Side-chain edits in a nanobody directed against Csm2

The target was Csm2 from Desulfovibrionaceae, a small subunit of a type III CRISPR interference complex. All structures were modelled, so every effect on binding is a prediction rather than a measurement.

Target sequence: MIRYYTDKGTIDPELVDGQALKVARQLVVRYNDRIDQRNSIKSSQLRKFYGDVKSLELTWSNQQKSDAAFLGILPQIKMLKAKVAYAKGRGVVTHYFAQWIGDNVDQISKPDDFKAFLLHFEAVVGFCYGEGLKD

Starting nanobody: QVQLQESGGGLVQAGGSLRLSCKASGISVSRNIMTWYRQAPGKERELVALIISERTIYTVDSVKGRFTISRDNVQNTVYLEMNNLKPEDTAVYYCNADSWEEVRDYWGQGTQVTVSS

Here is the predicted structure of the unmutated complex.
């Protein structure tokens, strides 16, 4: 389970480090020191979902990241679960990716949660590329 | 039209330093995953460093501590500071911009870095 906050209520530094690296290694699966293309997330699908999240951040930012604006995008954040479930049903994303998106979306109810998710997802993308995920 | 133009390559002695630049037009470096790749003769192209934001930077282990990626959003330019250069760093260095908005990427033409012993 991804942990957003320390016991003191601050953003857990591991969210963008050890936790993100562990996720990336589950998304970019290796067999005999080579990327297992069949069991790994496609780079195009990773970017597509990351782009969906960044588009929501931009919408929120265009309204000065207000709490009221966050409530306006929260339904679209929750719709990411349906989007990833559809992609999983079509076989274009892995089960792990769909579960990871769902688990994160389930934690998002307030602006700080979405900020934590944005940081986490960005770190995961960086580590996936560092694991050799490209096209 | 999107263009990436690398510069700053050249011939340098081992232990020396170079600074590569990648000037972007038609896209914003702040809204893309910006990556430096390199390709030595007879070898596959390999990732060297990437930047998504100032807080999210990855550098491959073989150049960690020697190479630093950065960007200047006002000049719309990405840099690769290369220090303590070794002959094995000899390669053509390519800039890549990976757009999540268009789900595609763009490549520069490359700049040659040659490190002599």
């Amino acid at each position: 389970m991804i942990r957003y906050y320390t016991d003191k209520g601050t953003i857990d530094p591991e969210l963008v480090d050890g936790q993100a690296l562990k996720v990336a290694r589950q998304l970019v699966v290796r067999y005999n020191d080579r990327i297992d293309q069949r069991n790994s997330i496609k780079s195009s699908q990773l970017r597509k979902f990351y782009g969906d999240v960044k588009s929501l951040e931009l919408t929120w930012s265009n309204q000065q990241k207000s709490d009221a604006a966050f409530l306006g995008i929260l339904p679209q954040i929750k719709m990411l679960k349906a989007k990833v479930a559809y992609a999983k049903g079509r076989g274009v994303v892995t089960h792990y990716f769909a579960q990871w998106i769902g688990d994160n979306v389930d934690q998002i109810s307030k602006p700080d949660d979405f900020k934590a998710f944005l940081l986490h997802f960005e770190a995961v993308v960086g580590f996936c590329y560092g694991e050799g995920l490209k096209d | 039209q999107v263009q990436l133009q690398e510069s700053g390559g050249g011939l340098v002695q081992a232990g020396g330093s170079l600074r590569l630049s990648c000037k972007a037009s038609g896209i914003s470096v702040s809204r893309n995953i910006m990556t430096w790749y390199r390709q030595a003769p007879g070898k596959e192209r390999e990732l060297v460093a990437l930047i998504i934001s100032e807080r999210t930077i990855y550098t491959v282990d073989s150049v960690k501590g020697r190479f630093t990626i950065s960007r200047d959003n006002v000049q719309n330019t990405v840099y690769l500071e290369m220090n303590n250069l070794k002959p094995e760093d000899t390669a053509v260095y390519y800039c890549n911009a990976d757009s999540w908005e268009e789900v595609r990427d763009y490549w520069g033409q490359g700049t040659q870095v040659t490190v002599s012993s």

The site was largely helical, comprising the target's Arg47–Leu58 and Leu119–Gly130 stretches and a loop ending in Lys134 and Asp135. Numbering is sequential along each chain and follows no antibody scheme. Edited residues belong to the nanobody, and their contact partners to Csm2. Each design was built on and compared with the baseline, the best design up to that point.

(1) Arg31Leu replaced a CDR1 residue that only grazed the target's Leu58. The edit greatly hurt predicted binding. No reliable pose emerged, and so marginal a contact does not explain the loss.

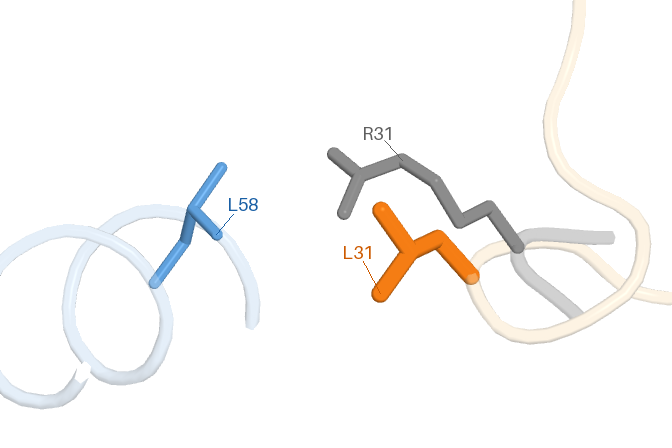
Arg31Leu near the target's Leu58, with the old side chain gray, the new one orange and target residues blue. The close-ups each come from a single predicted structure, whose polar contacts are dashed; some don't hold up in repeat predictions, and the text doesn't count them.

(2) Ile52Ser/Ser53Pro altered CDR2, where Ile52 packed against Glu122 and Val125 and Ser53 hydrogen-bonded to Glu122. The pair seemed to strongly disfavor modelled complex formation. The nanobody could not be placed with confidence. Proline lacks both a hydroxyl and a backbone NH to offer Glu122, although its effect was not isolated.

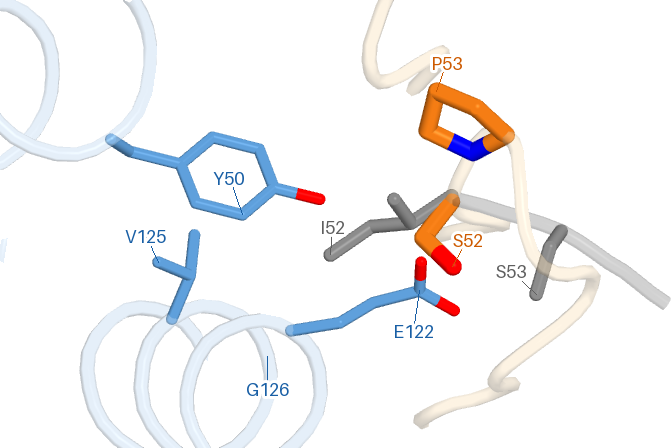
Ile52Ser/Ser53Pro laid onto the baseline pose, near the target's Glu122 and Val125.

(3) In Ile33Lys/Asp98Tyr/Val103Leu, the original Ile33 rested on Tyr129, and Val103 brushed Ser44 and Arg47. Asp98, in CDR3, formed salt bridges with Arg47 and Lys134 and a hydrogen bond with Tyr129. Predicted binding strength was far lower than the baseline's, with no dependable pose. Putting a charge at a packing position and removing one between two basic residues could each have contributed.

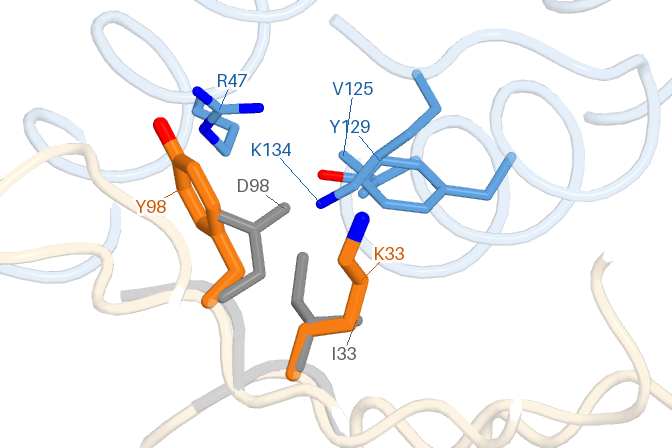
Asp98Tyr and Ile33Lys laid onto the baseline pose, near the target's Arg47, Tyr129 and Lys134.

(4) Thr56Asn changed a CDR2 residue that packed against and hydrogen-bonded to Glu122. It sharply diminished predicted affinity and left the pose uncertain. Asparagine can also donate hydrogen bonds, so threonine's branched shape may have mattered more than its polarity.

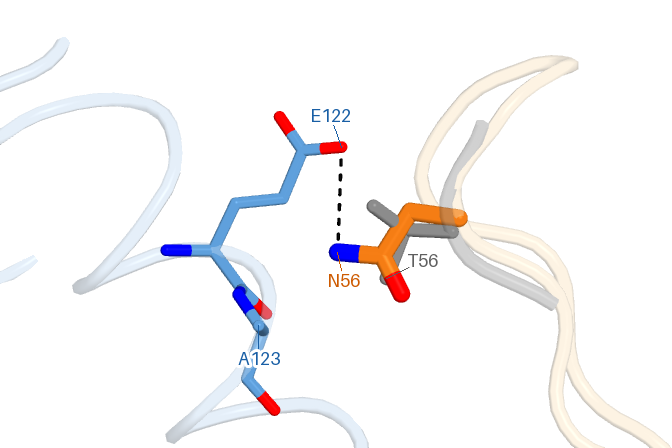
Thr56Asn beside the target's Glu122 and Ala123.

(5) Arg31Val/Val103Ile/Asp105Gln changed two residues with only glancing contacts, along with CDR3's Asp105, which formed a salt bridge with Lys134. The combination hurt predicted binding and gave no trustworthy pose. Glutamine may have surrendered the charge pair without compensation, but the accompanying edits could equally have been responsible.

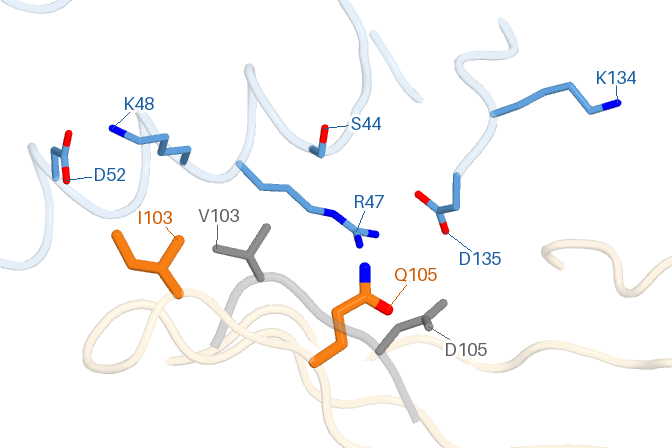
Val103Ile and Asp105Gln near the target's Arg47, Lys134 and Asp135.

(6) Ile52Tyr/Thr56Ser/Tyr58Leu replaced two CDR2 neighbors of Glu122, as well as Tyr58, which lay against Gly130 and hydrogen-bonded to its backbone. Relative to the baseline, modelled complex formation was heavily disfavored. No convincing pose was found, though a tyrosine at position 52 might have crowded the helix.

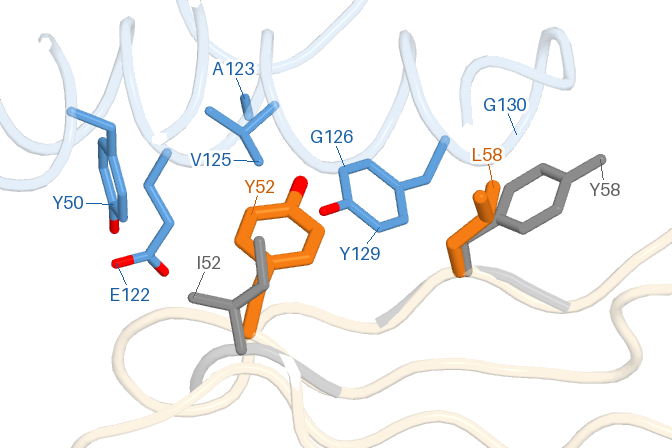
Ile52Tyr and Tyr58Leu laid onto the baseline pose, near the target's Glu122, Val125 and Gly130.

(7) Ile52Thr/Tyr58Ile/Arg104Glu again replaced Ile52, on Glu122 and Val125, and Tyr58, on Gly130; Arg104 had no steady partner. Predicted binding strength was higher, and this design became the baseline. Thr52 packed against and hydrogen-bonded to Glu122, Ile58 packed on Gly126 and Phe127, and Glu104 skimmed Arg47. Elsewhere in the nanobody, Ile33 reached Glu122 and Val125 and Ser53 added a backbone hydrogen bond to Glu122, while Thr56 lost its hydrogen bond and Arg55 its Glu122 salt bridge and Leu119 contact. CDR2 apparently settled more favorably on the helix, although no single edit could be credited.

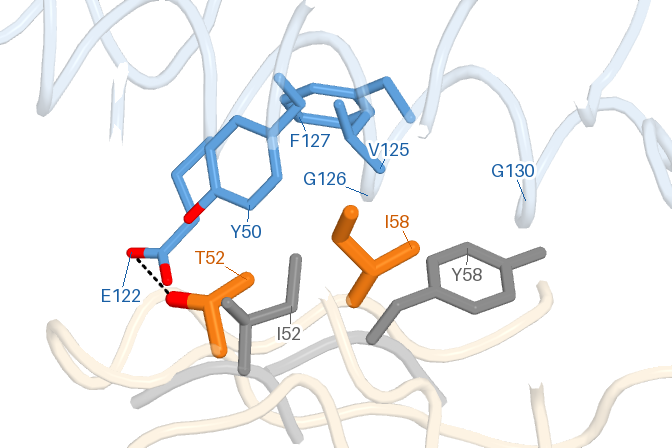
Ile52Thr and Tyr58Ile near the target's Glu122, Gly126, Phe127 and Gly130.

(8) Val103Tyr enlarged a CDR3 residue that now packed against Arg47. It greatly enhanced predicted affinity and was carried forward. Tyr103 lay on Lys48 and Gly51 and hydrogen-bonded to Asp52. Glycine leaves a helix surface open, and the ring probably covered this patch while its hydroxyl reached a partner beyond valine's range.

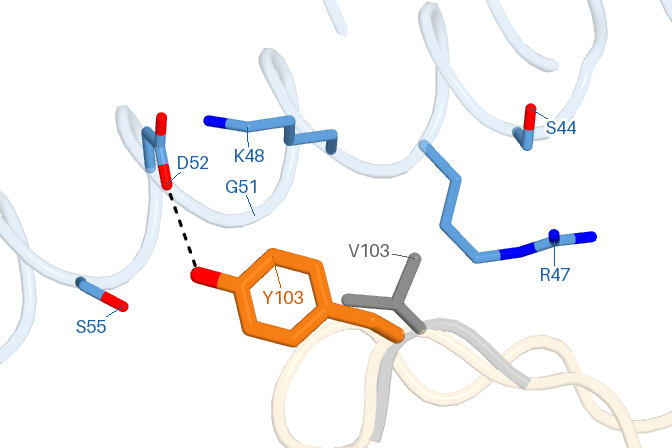
Val103Tyr near the target's Arg47, Lys48, Gly51 and Asp52.

(9) Leu50Tyr/Tyr103Ile replaced CDR2's Leu50, which packed on Gly126 and Tyr129, and the tyrosine contacting Lys48, Gly51 and Asp52. Predicted binding suffered badly, and the pose became unreliable. Isoleucine lacks tyrosine's reach and hydroxyl, but crowding at position 50 was also possible.

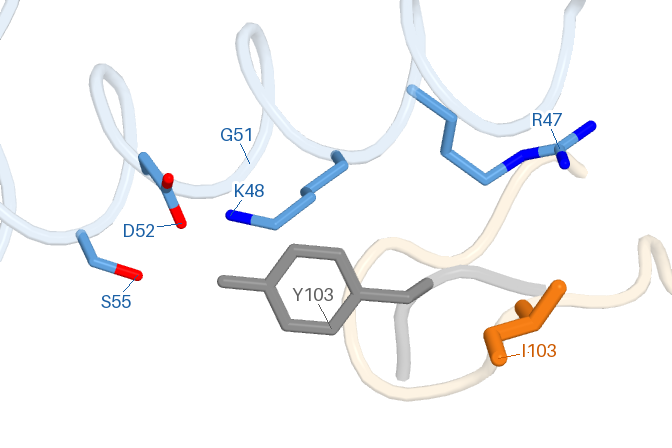
Tyr103Ile laid onto the baseline pose, near the target's Lys48, Gly51 and Asp52.

(10) Ser53Gly/Ser99Gly removed two side chains: Ser53 bonded to Glu122 through both hydroxyl and backbone, whereas Ser99 scarcely met Arg47. The pair seemed to strongly disfavor modelled complex formation. Gly53 kept only the backbone bond, Gly99 had no stable contact, and the nanobody's Trp100 lost its packing on Leu58. The missing hydroxyl and looser loops were both plausible causes.

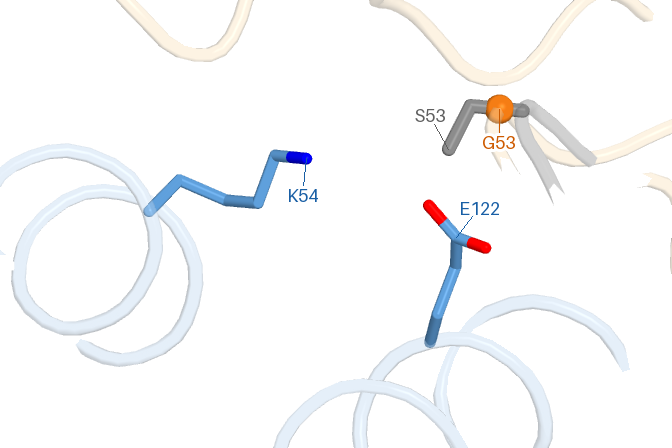
Ser53Gly near the target's Lys54 and Glu122.

(11) Ser53Ile/Asp98Thr/Trp100Val changed the serine bonded to Glu122, the aspartate engaging Arg47 and Tyr129, and the CDR3 tryptophan lying across Tyr50, Gly51, Lys54 and Leu58. Predicted binding strength fell far below the baseline's, and no credible pose remained. A hydroxyl, a charge and a broad ring were lost together, so their contributions could not be separated.

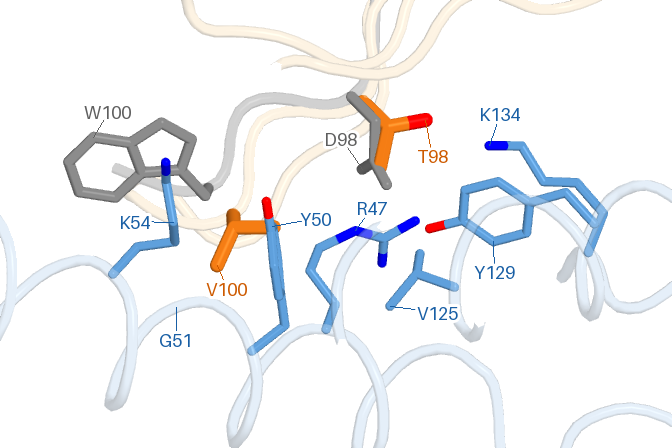
Trp100Val and Asp98Thr laid onto the baseline pose, near the target's Arg47, Tyr50, Lys54 and Tyr129.

(12) Asn96Glu added charge at a CDR3 position that packed against and hydrogen-bonded to Lys134. It diminished predicted affinity. Glu96 nevertheless formed a salt bridge with Lys134, and the nanobody's Asp105 gained one with Arg47. The contacts did not explain the loss, though another carboxylate in an already acidic loop may have been costly.

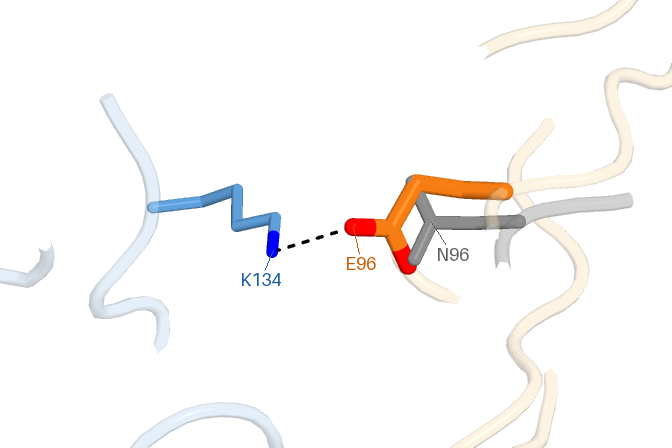
Asn96Glu beside the target's Lys134.

(13) Ile33Ala shortened the CDR1 residue packed against Glu122, Val125 and Tyr129. This severely hurt predicted binding. The nanobody adopted a different pose, with Ala33 touching Glu14 and bonding to it through the backbone. Isoleucine's nonpolar bulk had probably helped hold the original arrangement.

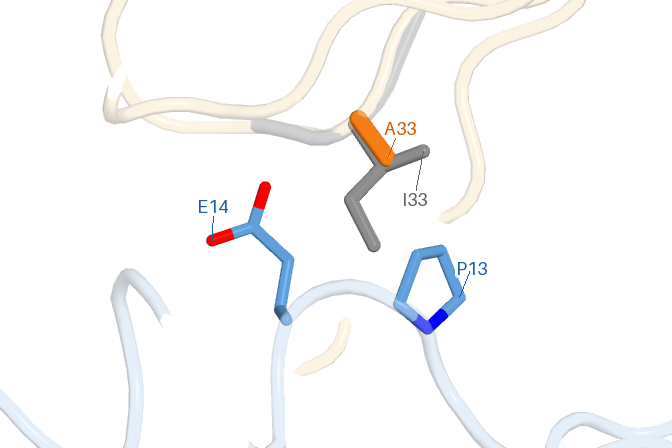
Ile33Ala near the target's Pro13 and Glu14, with the old binder laid onto the new pose.

(14) Glu104Arg/Asp105Trp restored the arginine at a position that only brushed Arg47 and replaced the aspartate paired with Lys134. The edits seemed to favor modelled complex formation, and the design became the baseline. Trp105 packed on Tyr129, Lys134 and Asp135, hydrogen-bonding to Tyr129 and, through the backbone, to Asp135. Arg104 remained peripheral, and the nanobody's Asn96 lost its bond to Lys134. The indole's broad contact may have outweighed the lost salt bridge, although the edits were not tested separately.

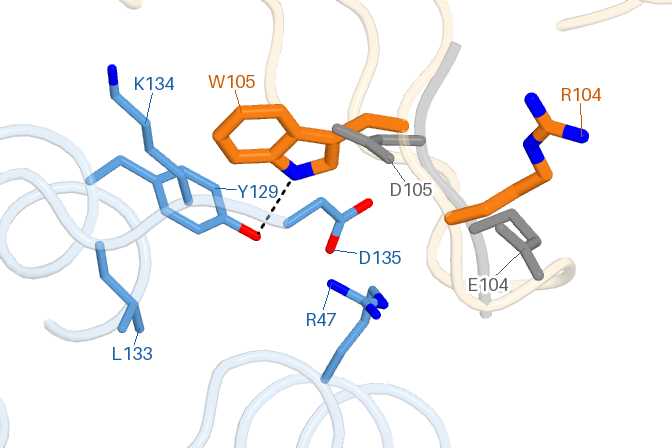
Asp105Trp and Glu104Arg near the target's Arg47, Tyr129, Lys134 and Asp135.

(15) Thr52Ile reverted the residue that packed against and hydrogen-bonded to Glu122. Predicted binding strength dropped steeply, and the pose was no longer well defined. Isoleucine had been accommodated in the starting design, so the rearranged CDR2 interface had probably come to depend on threonine's hydroxyl or smaller size.

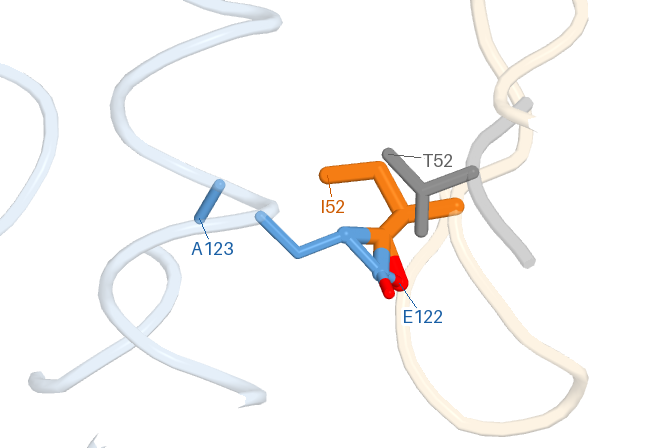
Thr52Ile beside the target's Glu122 and Ala123.

The best design overall was design 14, which differed from the start by Ile52Thr/Tyr58Ile/Val103Tyr/Asp105Trp. Its predicted binding was far better than the starting nanobody's, and its interface was modelled with confidence.

Final nanobody: QVQLQESGGGLVQAGGSLRLSCKASGISVSRNIMTWYRQAPGKERELVALITSERTIITVDSVKGRFTISRDNVQNTVYLEMNNLKPEDTAVYYCNADSWEEYRWYWGQGTQVTVSS

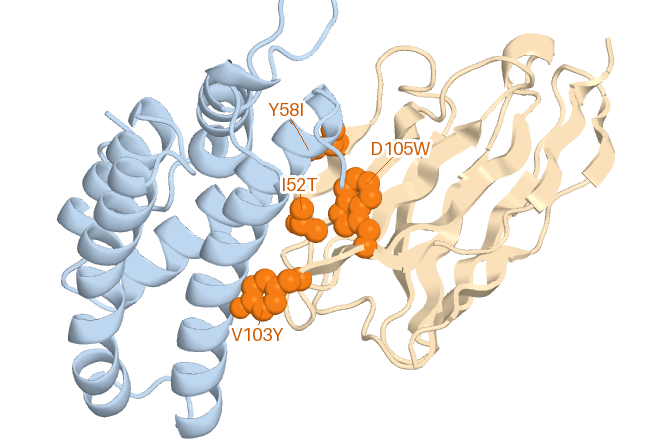
The final complex, with the target pale blue, the nanobody pale orange and side chains that differ from the start shown as orange spheres.

Taken together, the predictions favored small hydroxyl side chains at nanobody positions 52 and 53, facing the target's Glu122, and aliphatic residues at 33, 50 and 58 along the helix from Glu122 to Tyr129. In CDR3 they favored large aromatics: Trp100 and Tyr103 around the target's Gly51, and Trp105 against Tyr129 and the terminal loop, with Asp98 also hydrogen-bonding to Tyr129. Single edits gave the firmest support to Ile33, Thr52 and Tyr103. The predictions argued against shrinking Ile33, returning to isoleucine at 52, and introducing Leu31, Asn56 or Glu96. Additional salt bridges did not ensure better predicted binding, and the preferred design relied instead on packing and hydrogen bonds.